User: How can a binder cover a greasy patch while also satisfying the charged side chains and strand backbone around it? That is the problem at this site on SecB, the protein-export chaperone from Desulfobulbales.

The target is: MVENAEKENTEKPQFRMQKMYIKDLSFENPNAPQVFTDRQKTDPSVEVNLQLNNKQIDADHWEISLHITSKVSSKEDSKVLFILEIEHAAVFMLKNIPSEHMAMLLGVDCPTLLFPFTRQIVSQVSIDGGFVPFLMEPVNFMGLFQNAQKKKEEAKN

The starting 94-residue minibinder is: HKKAAEYTQEELEEKARELAALPVEEREAALEEIVGGEASDLNEEQYDTFQEVLLMARALNRTKDILTPEGKKYFIAGIAITIRELMELIDASR

Co-folded model of the target and the binder:
Amino acid sequence: MVENAEKENTEKPQFRMQKMYIKDLSFENPNAPQVFTDRQKTDPSVEVNLQLNNKQIDADHWEISLHITSKVSSKEDSKVLFILEIEHAAVFMLKNIPSEHMAMLLGVDCPTLLFPFTRQIVSQVSIDGGFVPFLMEPVNFMGLFQNAQKKKEEAKN
Amino acid sequence: HKKAAEYTQEELEEKARELAALPVEEREAALEEIVGGEASDLNEEQYDTFQEVLLMARALNRTKDILTPEGKKYFIAGIAITIRELMELIDASR
């Protein structure tokens, strides 16, 4: 009857982060040194912009990147404490993954796996900048993914 | 009772594995035991980090059947790093 060449694709699905790297990093401390001598800077205001990108490199490999810009200010006088920008990325191997699952892996699981390492770098850079550790707020990548899918459906005519 | 500095990375990775293996409804209490504090007593930054650990544990559990051993190791290391950061935030507030 039907000879099934699809049997050659019975290899197990695989998912692995392979290489992690900083693509861009900048730190600005515009009000130093005065910012360190001011009293009662205990409750910062944080503005964060995050962009998630993915790019296929070859059949099994994808670059996932987080581009994050953080502006940390004093709530008391709105003066900037520091500005930090990072583009942090990793190459992921996604092998033998059914196509219906790829969008969620790329949009949710890969960035979820990458983010804690990004967070660690951001914390260390803020310490090196002379501040208490800056710990980025958690990101709900599943929520972002679901919202993007919903907007995609609404845009269809 | 233990402070963040008293844990090795390996010890925190074992706790992360155990946390992720628990049913969803048991993870919050288990994390409270690990960090020595109730979620209701955390400040905003501590609470946000506490929630990040729980979100990561959920993501690990959702992908467990497709993770290679290496992928699982990175995921567990990421959870352990976040637990340590949470402990450090809690320790610093004392």
């Amino acid at each position: 009857m039907v000879e099934n060449a699809e049997k050659e694709n019975t290899e197990k699905p695989q998912f692995r982060m392979q290489k992690m790297y900083i693509k861009d990093l900048s730190f600005e401390n515009p009000n130093a040194p005065q910012v360190f001598t001011d009293r009662q800077k205990t409750d910062p205001s944080v503005e964060v912009n995050l962009q998630l990108n993915n790019k296929q490199i070859d059949a099994d490999h994808w670059e996932i990147s987080l581009h994050i810009t953080s502006k940390v200010s004093s709530k008391e006088d709105s003066k900037v404490l520091f500005i930090l920008e990072i583009e942090h990325a990793a190459v992921f191997m996604l092998k033998n993954i059914p196509s219906e699952h790829m969008a969620m892996l790329l949009g949710v699981d890969c960035p979820t796996l990458l983010f804690p390492f990004t967070r660690q770098i951001v914390s260390q850079v803020s310490i090196d900048g002379g501040f208490v550790p800056f710990l980025m707020e958690p990101v709900n990548f599943m929520g972002l993914f679901q919202n993007a899918q919903k907007k995609k459906e609404e845009a269809k005519n | 009772h233990k402070k963040a500095a008293e844990y090795t990375q390996e010890e925190l990775e074992e706790k992360a594995r155990e946390l992720a293996a628990l049913p969803v409804e048991e993870r919050e209490a288990a994390l409270e035991e690990i960090v020595g504090g109730e979620a209701s007593d955390l400040n905003e930054e501590q609470y946000d980090t506490f929630q990040e650990v729980l979100l990561m544990a959920r993501a690990l559990n959702r992908t467990k059947d497709i993770l290679t051993p290496e992928g699982k190791k990175y995921f567990i290391a990421g959870i352990a790093i976040t637990i340590r950061e949470l402990m450090e935030l809690i320790d610093a507030s004392r």

Advisor: The binder meets the site with helices 3 and 4 and the loop between them. All structures and binding effects here are computed, not measured. Each mutant is built on and compared with the reference, the best design so far.

User: What happens to affinity when E45Q and T82F are introduced?

Advisor: Predicted affinity holds steady, so the start remains the reference. Binder position 45 only grazes target L135 either way. F82 rests against target F115, P116 and R119, where threonine hardly reached, but the added contact brings no evident benefit.

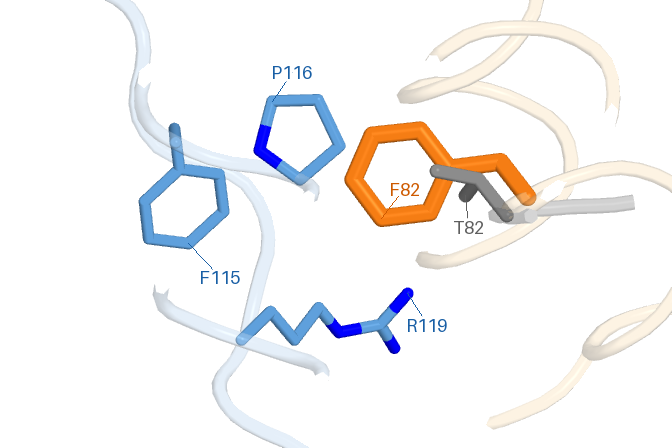
T82F beside target F115, P116 and R119, with the old side chain gray, the new one orange and target residues blue. Dashes in these pictures mark polar contacts in a single prediction; the text follows the consensus of the predictions, so the two can differ.

User: Does L55Y leave the target bound more firmly?

Advisor: No, about as firmly in the prediction, and it is not kept. Binder L55 has no lasting target contact, and the tyrosine cannot be placed reliably, so contacts explain little.

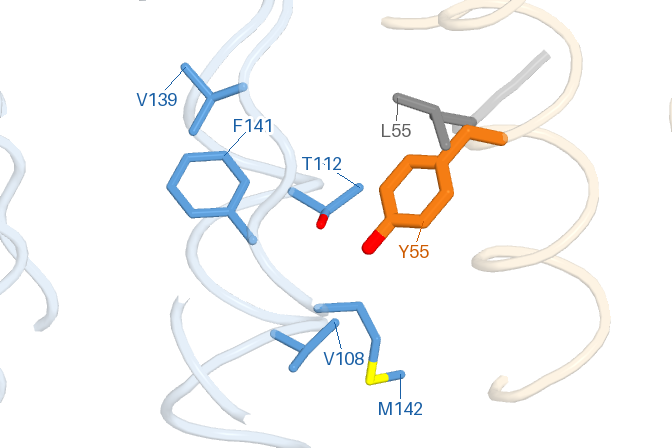
L55Y with target V108, T112, V139, F141 and M142.

User: How do F50A and Y74Q change engagement?

Advisor: They greatly strengthen predicted engagement, and this mutant becomes the reference. Binder Y74 simply leans on target M17. Q74 keeps that contact, hydrogen-bonds to the M17 backbone and touches target L113, and an amide suits such an exposed strand. Binder I66 also gains target I97, while binder R62 leaves target M104. Position 50 makes no steady contact before or after, but neither mutation is tested alone, so the credit belongs to the pair.

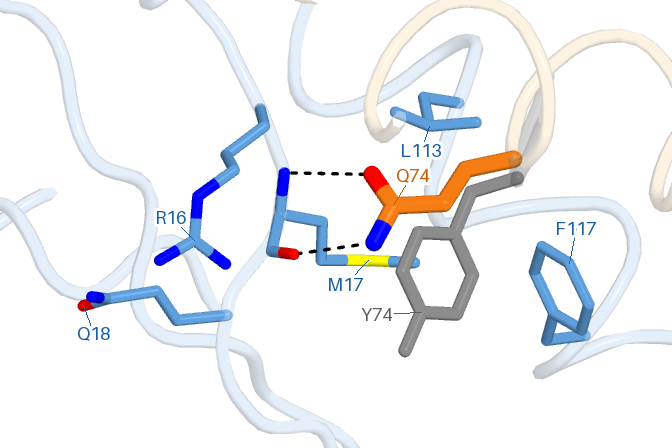
Y74Q with target R16, M17, Q18, L113 and F117.

User: What is the expected affinity change for D48T with L67Y?

Advisor: A large predicted decrease, so both are dropped. In the reference, binder D48 lies against target P138, and binder L67 against target F15. Tyrosine may crowd the loop, but the mutant's pose is too uncertain to assign a cause.

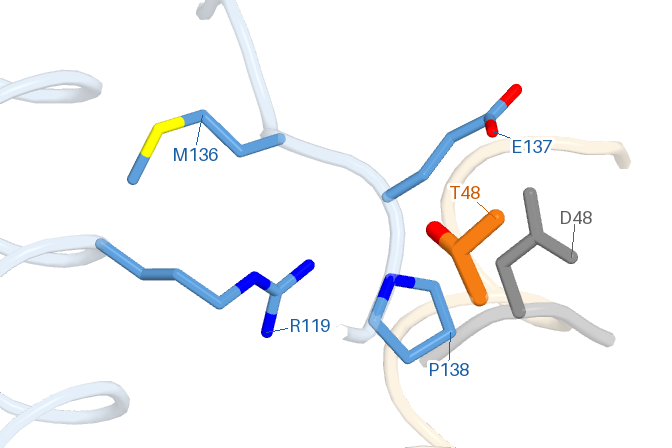
D48T with target R119, M136, E137 and P138.

User: Where does the T49E, Q74W mutant land relative to the reference?

Advisor: Far below it in the predictions. Binder position 49 trades a hydrogen bond to target R119 for a salt bridge. W74 retains the backbone bond and adds target M20 and F117. However, binder E52 loses target F115, and binder I66 loses target I97, so local gains may come at the expense of the wider fit.

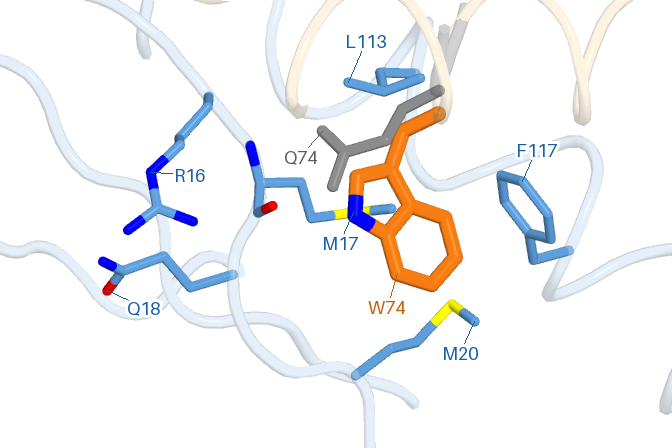
Q74W with target M17, M20, L113 and F117.

User: Does D48S make a better or a worse binder?

Advisor: Neither; it is predicted to be comparable, and D48 stays. Serine removes a negative charge near target E137 but gives up most contact with target P138. The two effects may cancel.

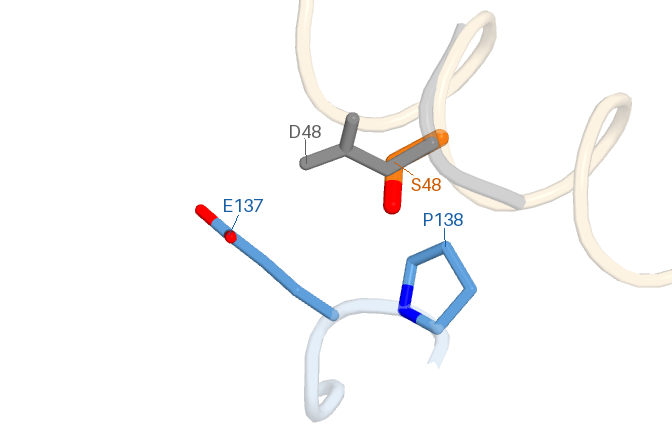
D48S with target E137 and P138.

User: What happens to affinity with T49L and Q74L?

Advisor: Computed affinity falls sharply, and the reference stands. L49 still touches target R119 and L74 target M17, but both hydrogen bonds vanish, as does position 74's contact with target L113. Binder I66 and F75 also lose packing. A new salt bridge from binder E52 to target R119 apparently cannot compensate.

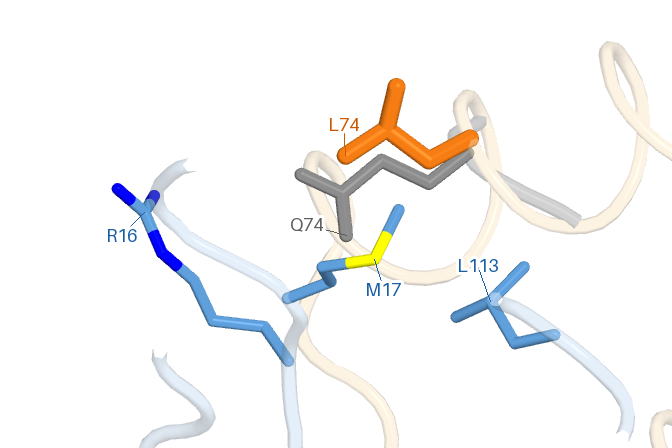
Q74L with target R16, M17 and L113.

User: Is the target held more firmly with A77R?

Advisor: No, the modelled hold is much the same, so alanine stays. Arginine lies along target F117, which alanine only brushes, but binder E70 loses its salt bridge to target R16, perhaps offsetting that gain.

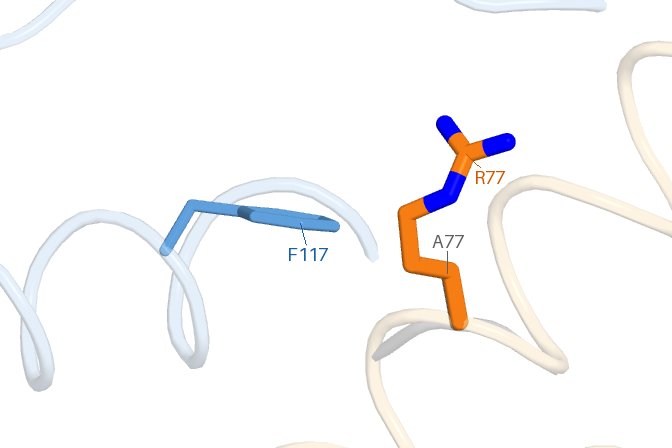
A77R with target F117.

User: How does G78N change engagement?

Advisor: It greatly weakens predicted engagement and is discarded. Binder G78, in helix 4, skims target P116 and F117. Asparagine presses on P116 and the pose shifts, costing the hydrogen bond to target R119 and contacts with target F115 and I97. There seems to be little room for a side chain here.

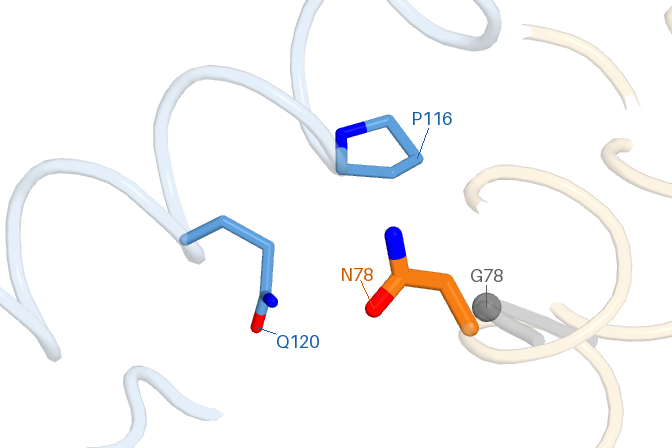
G78N with target P116 and Q120, the old binder laid onto the new pose.

User: What affinity change is expected for F75L?

Advisor: A large computed decrease, so phenylalanine stays. Its ring spans target F15 and L113, whereas leucine reaches only L113. Binder I66 and Q74 lose contacts too, suggesting that the ring supports the surrounding hydrophobic cluster.

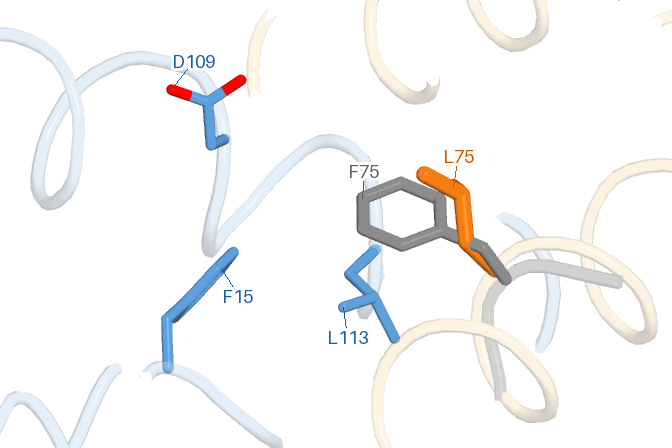
F75L with target F15, D109 and L113.

User: Where does R62Y with G78I land?

Advisor: Far below the reference, by prediction. Binder R62 ordinarily pairs with target D109 and touches target M142. Tyrosine removes that charge, while isoleucine adds bulk where glycine sits close to the target. Either could hurt, and no dependable pose emerges to separate them.

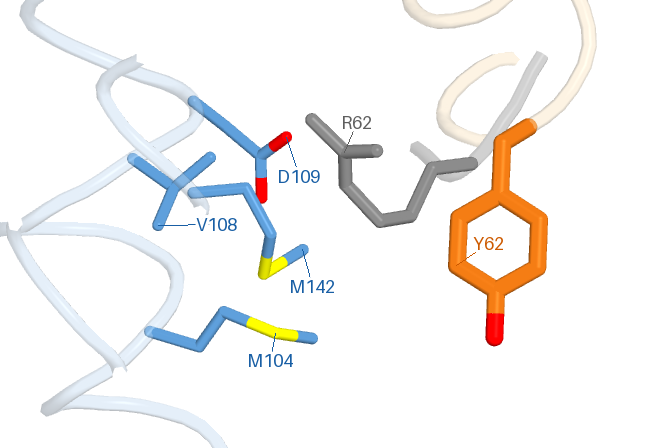
R62Y with target M104, V108, D109 and M142, the mutant laid onto the reference pose.

User: Do G78L and I81L make a better or a worse binder?

Advisor: A far worse one is predicted, and neither is kept. Binder I81 normally nestles against target F117 and Q120, but the mutant's placement is uncertain. Crowding at position 78 would fit the other glycine replacements, although I81L may contribute.

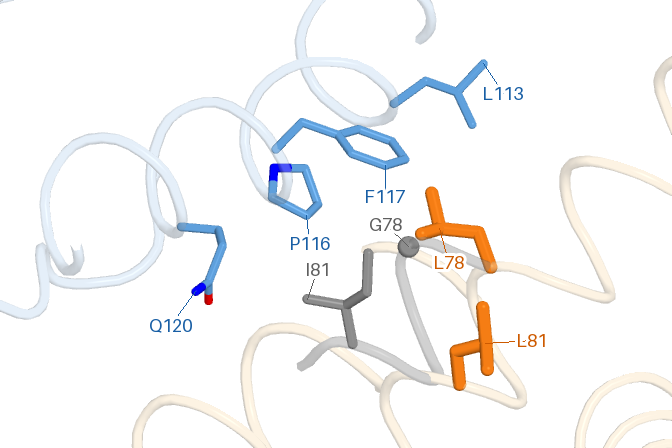
G78L and I81L with target L113, P116, F117 and Q120.

User: What happens to affinity when T49F is introduced?

Advisor: Predicted affinity rises, making this the new reference. Phenylalanine gives up threonine's hydrogen bond to target R119 but lies across target R119, L135 and P138. Binder E52 now forms a salt bridge with that arginine, though contacts with target F115 and T112 are lost. The ring plausibly covers nonpolar surface that glutamate and leucine miss, but both of those come with a mutation at position 74, which blurs the comparison.

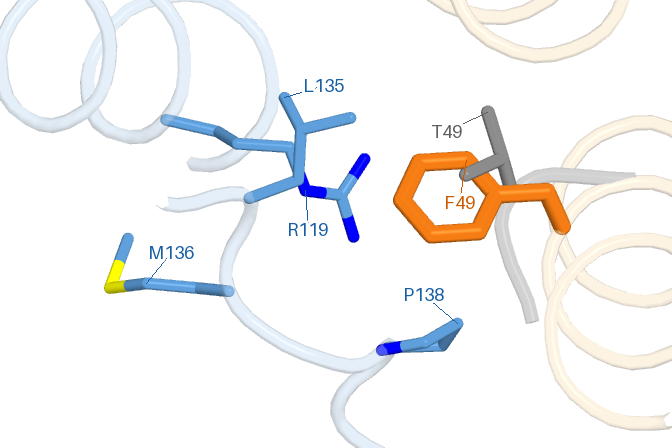
T49F with target R119, L135, M136 and P138.

User: Do G37A and E45Q leave the target bound more firmly?

Advisor: No, about as firmly as modelled before, so the reference holds. Binder loop position 37 has no steady target contact with either residue, and Q45 adds only a glancing touch on target L135.

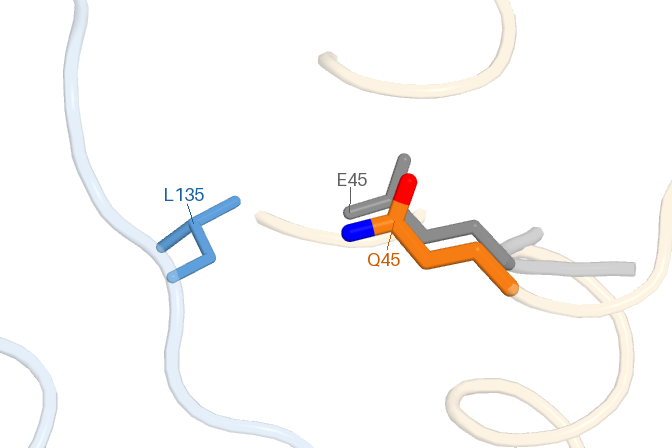
E45Q with target L135.

User: How does R62Y alone change engagement?

Advisor: It weakens predicted engagement and is not retained. Arginine offers a charge to target D109 and packing to target M104, while tyrosine keeps neither. The lost salt bridge is a likely cause.

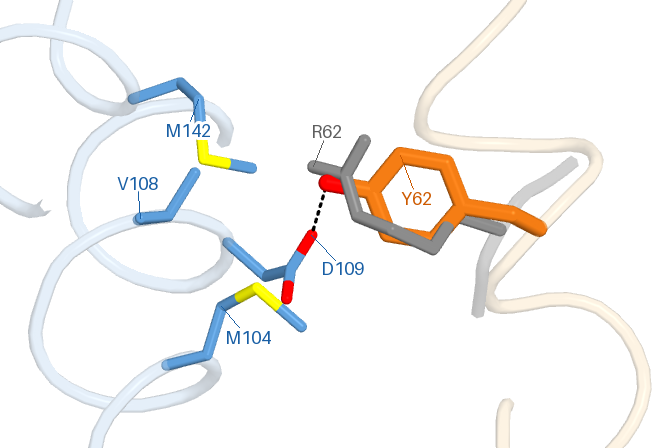
R62Y with target M104, V108, D109 and M142.

User: What is the expected affinity change for E45Q alone?

Advisor: None to speak of is predicted, so glutamate stays. It has no stable target contact, and glutamine merely brushes target L135, as befits a peripheral position.

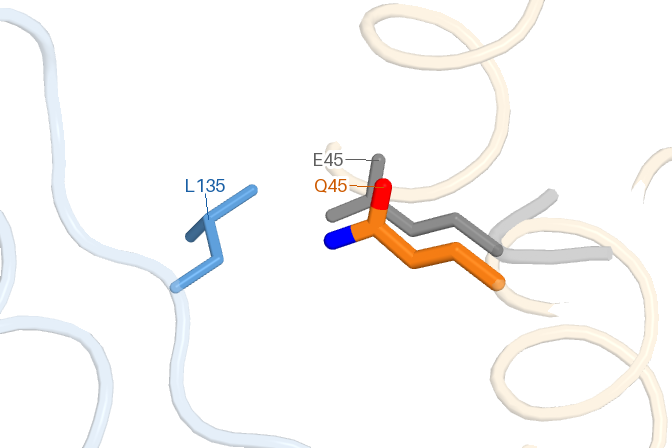
E45Q beside target L135.

User: Where does R62K land relative to the reference?

Advisor: On par in the predictions, leaving the reference unchanged. Lysine loses the contact with target M104 but preserves the salt bridge to target D109. Set beside tyrosine, this suggests that positive charge matters more here than arginine's shape.

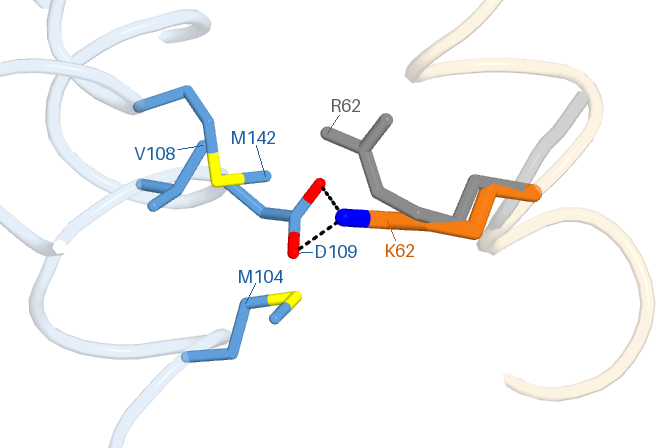
R62K with target M104, V108, D109 and M142.

User: Which design is best overall, and what does this target want?

Advisor: The best carries T49F, F50A and Y74Q. It is predicted to bind far better than the start, with a confidently modelled interface.

Its sequence is: HKKAAEYTQEELEEKARELAALPVEEREAALEEIVGGEASDLNEEQYDFAQEVLLMARALNRTKDILTPEGKKQFIAGIAITIRELMELIDASR

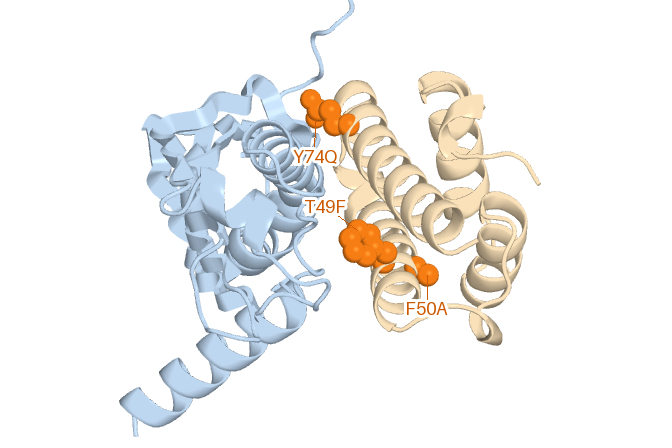
The whole final complex, with the target pale blue, the binder pale orange and side chains that differ from the start as orange spheres.

Along the target's strand, the predictions favor hydrogen bonds to the backbone: from binder Q74 to target M17, and from the backbones of binder I66 and T68 to target F15. Over the nonpolar surface they favor aromatic rings, with binder F75 spanning target F15 and L113, and binder F49 covering target L135 and P138. Around these they favor complementary charge, with arginine or lysine at binder position 62 facing target D109. In the best design, binder E52 and E85 also pair with target R119.

They argue against enlarging binder G78, shrinking F75, or removing the charge at position 62. Tryptophan or leucine at 74 and tyrosine at 67 are also suspect, though seen only in double mutants. Extra contact at binder positions 45, 77 and 82 brings no predicted gain.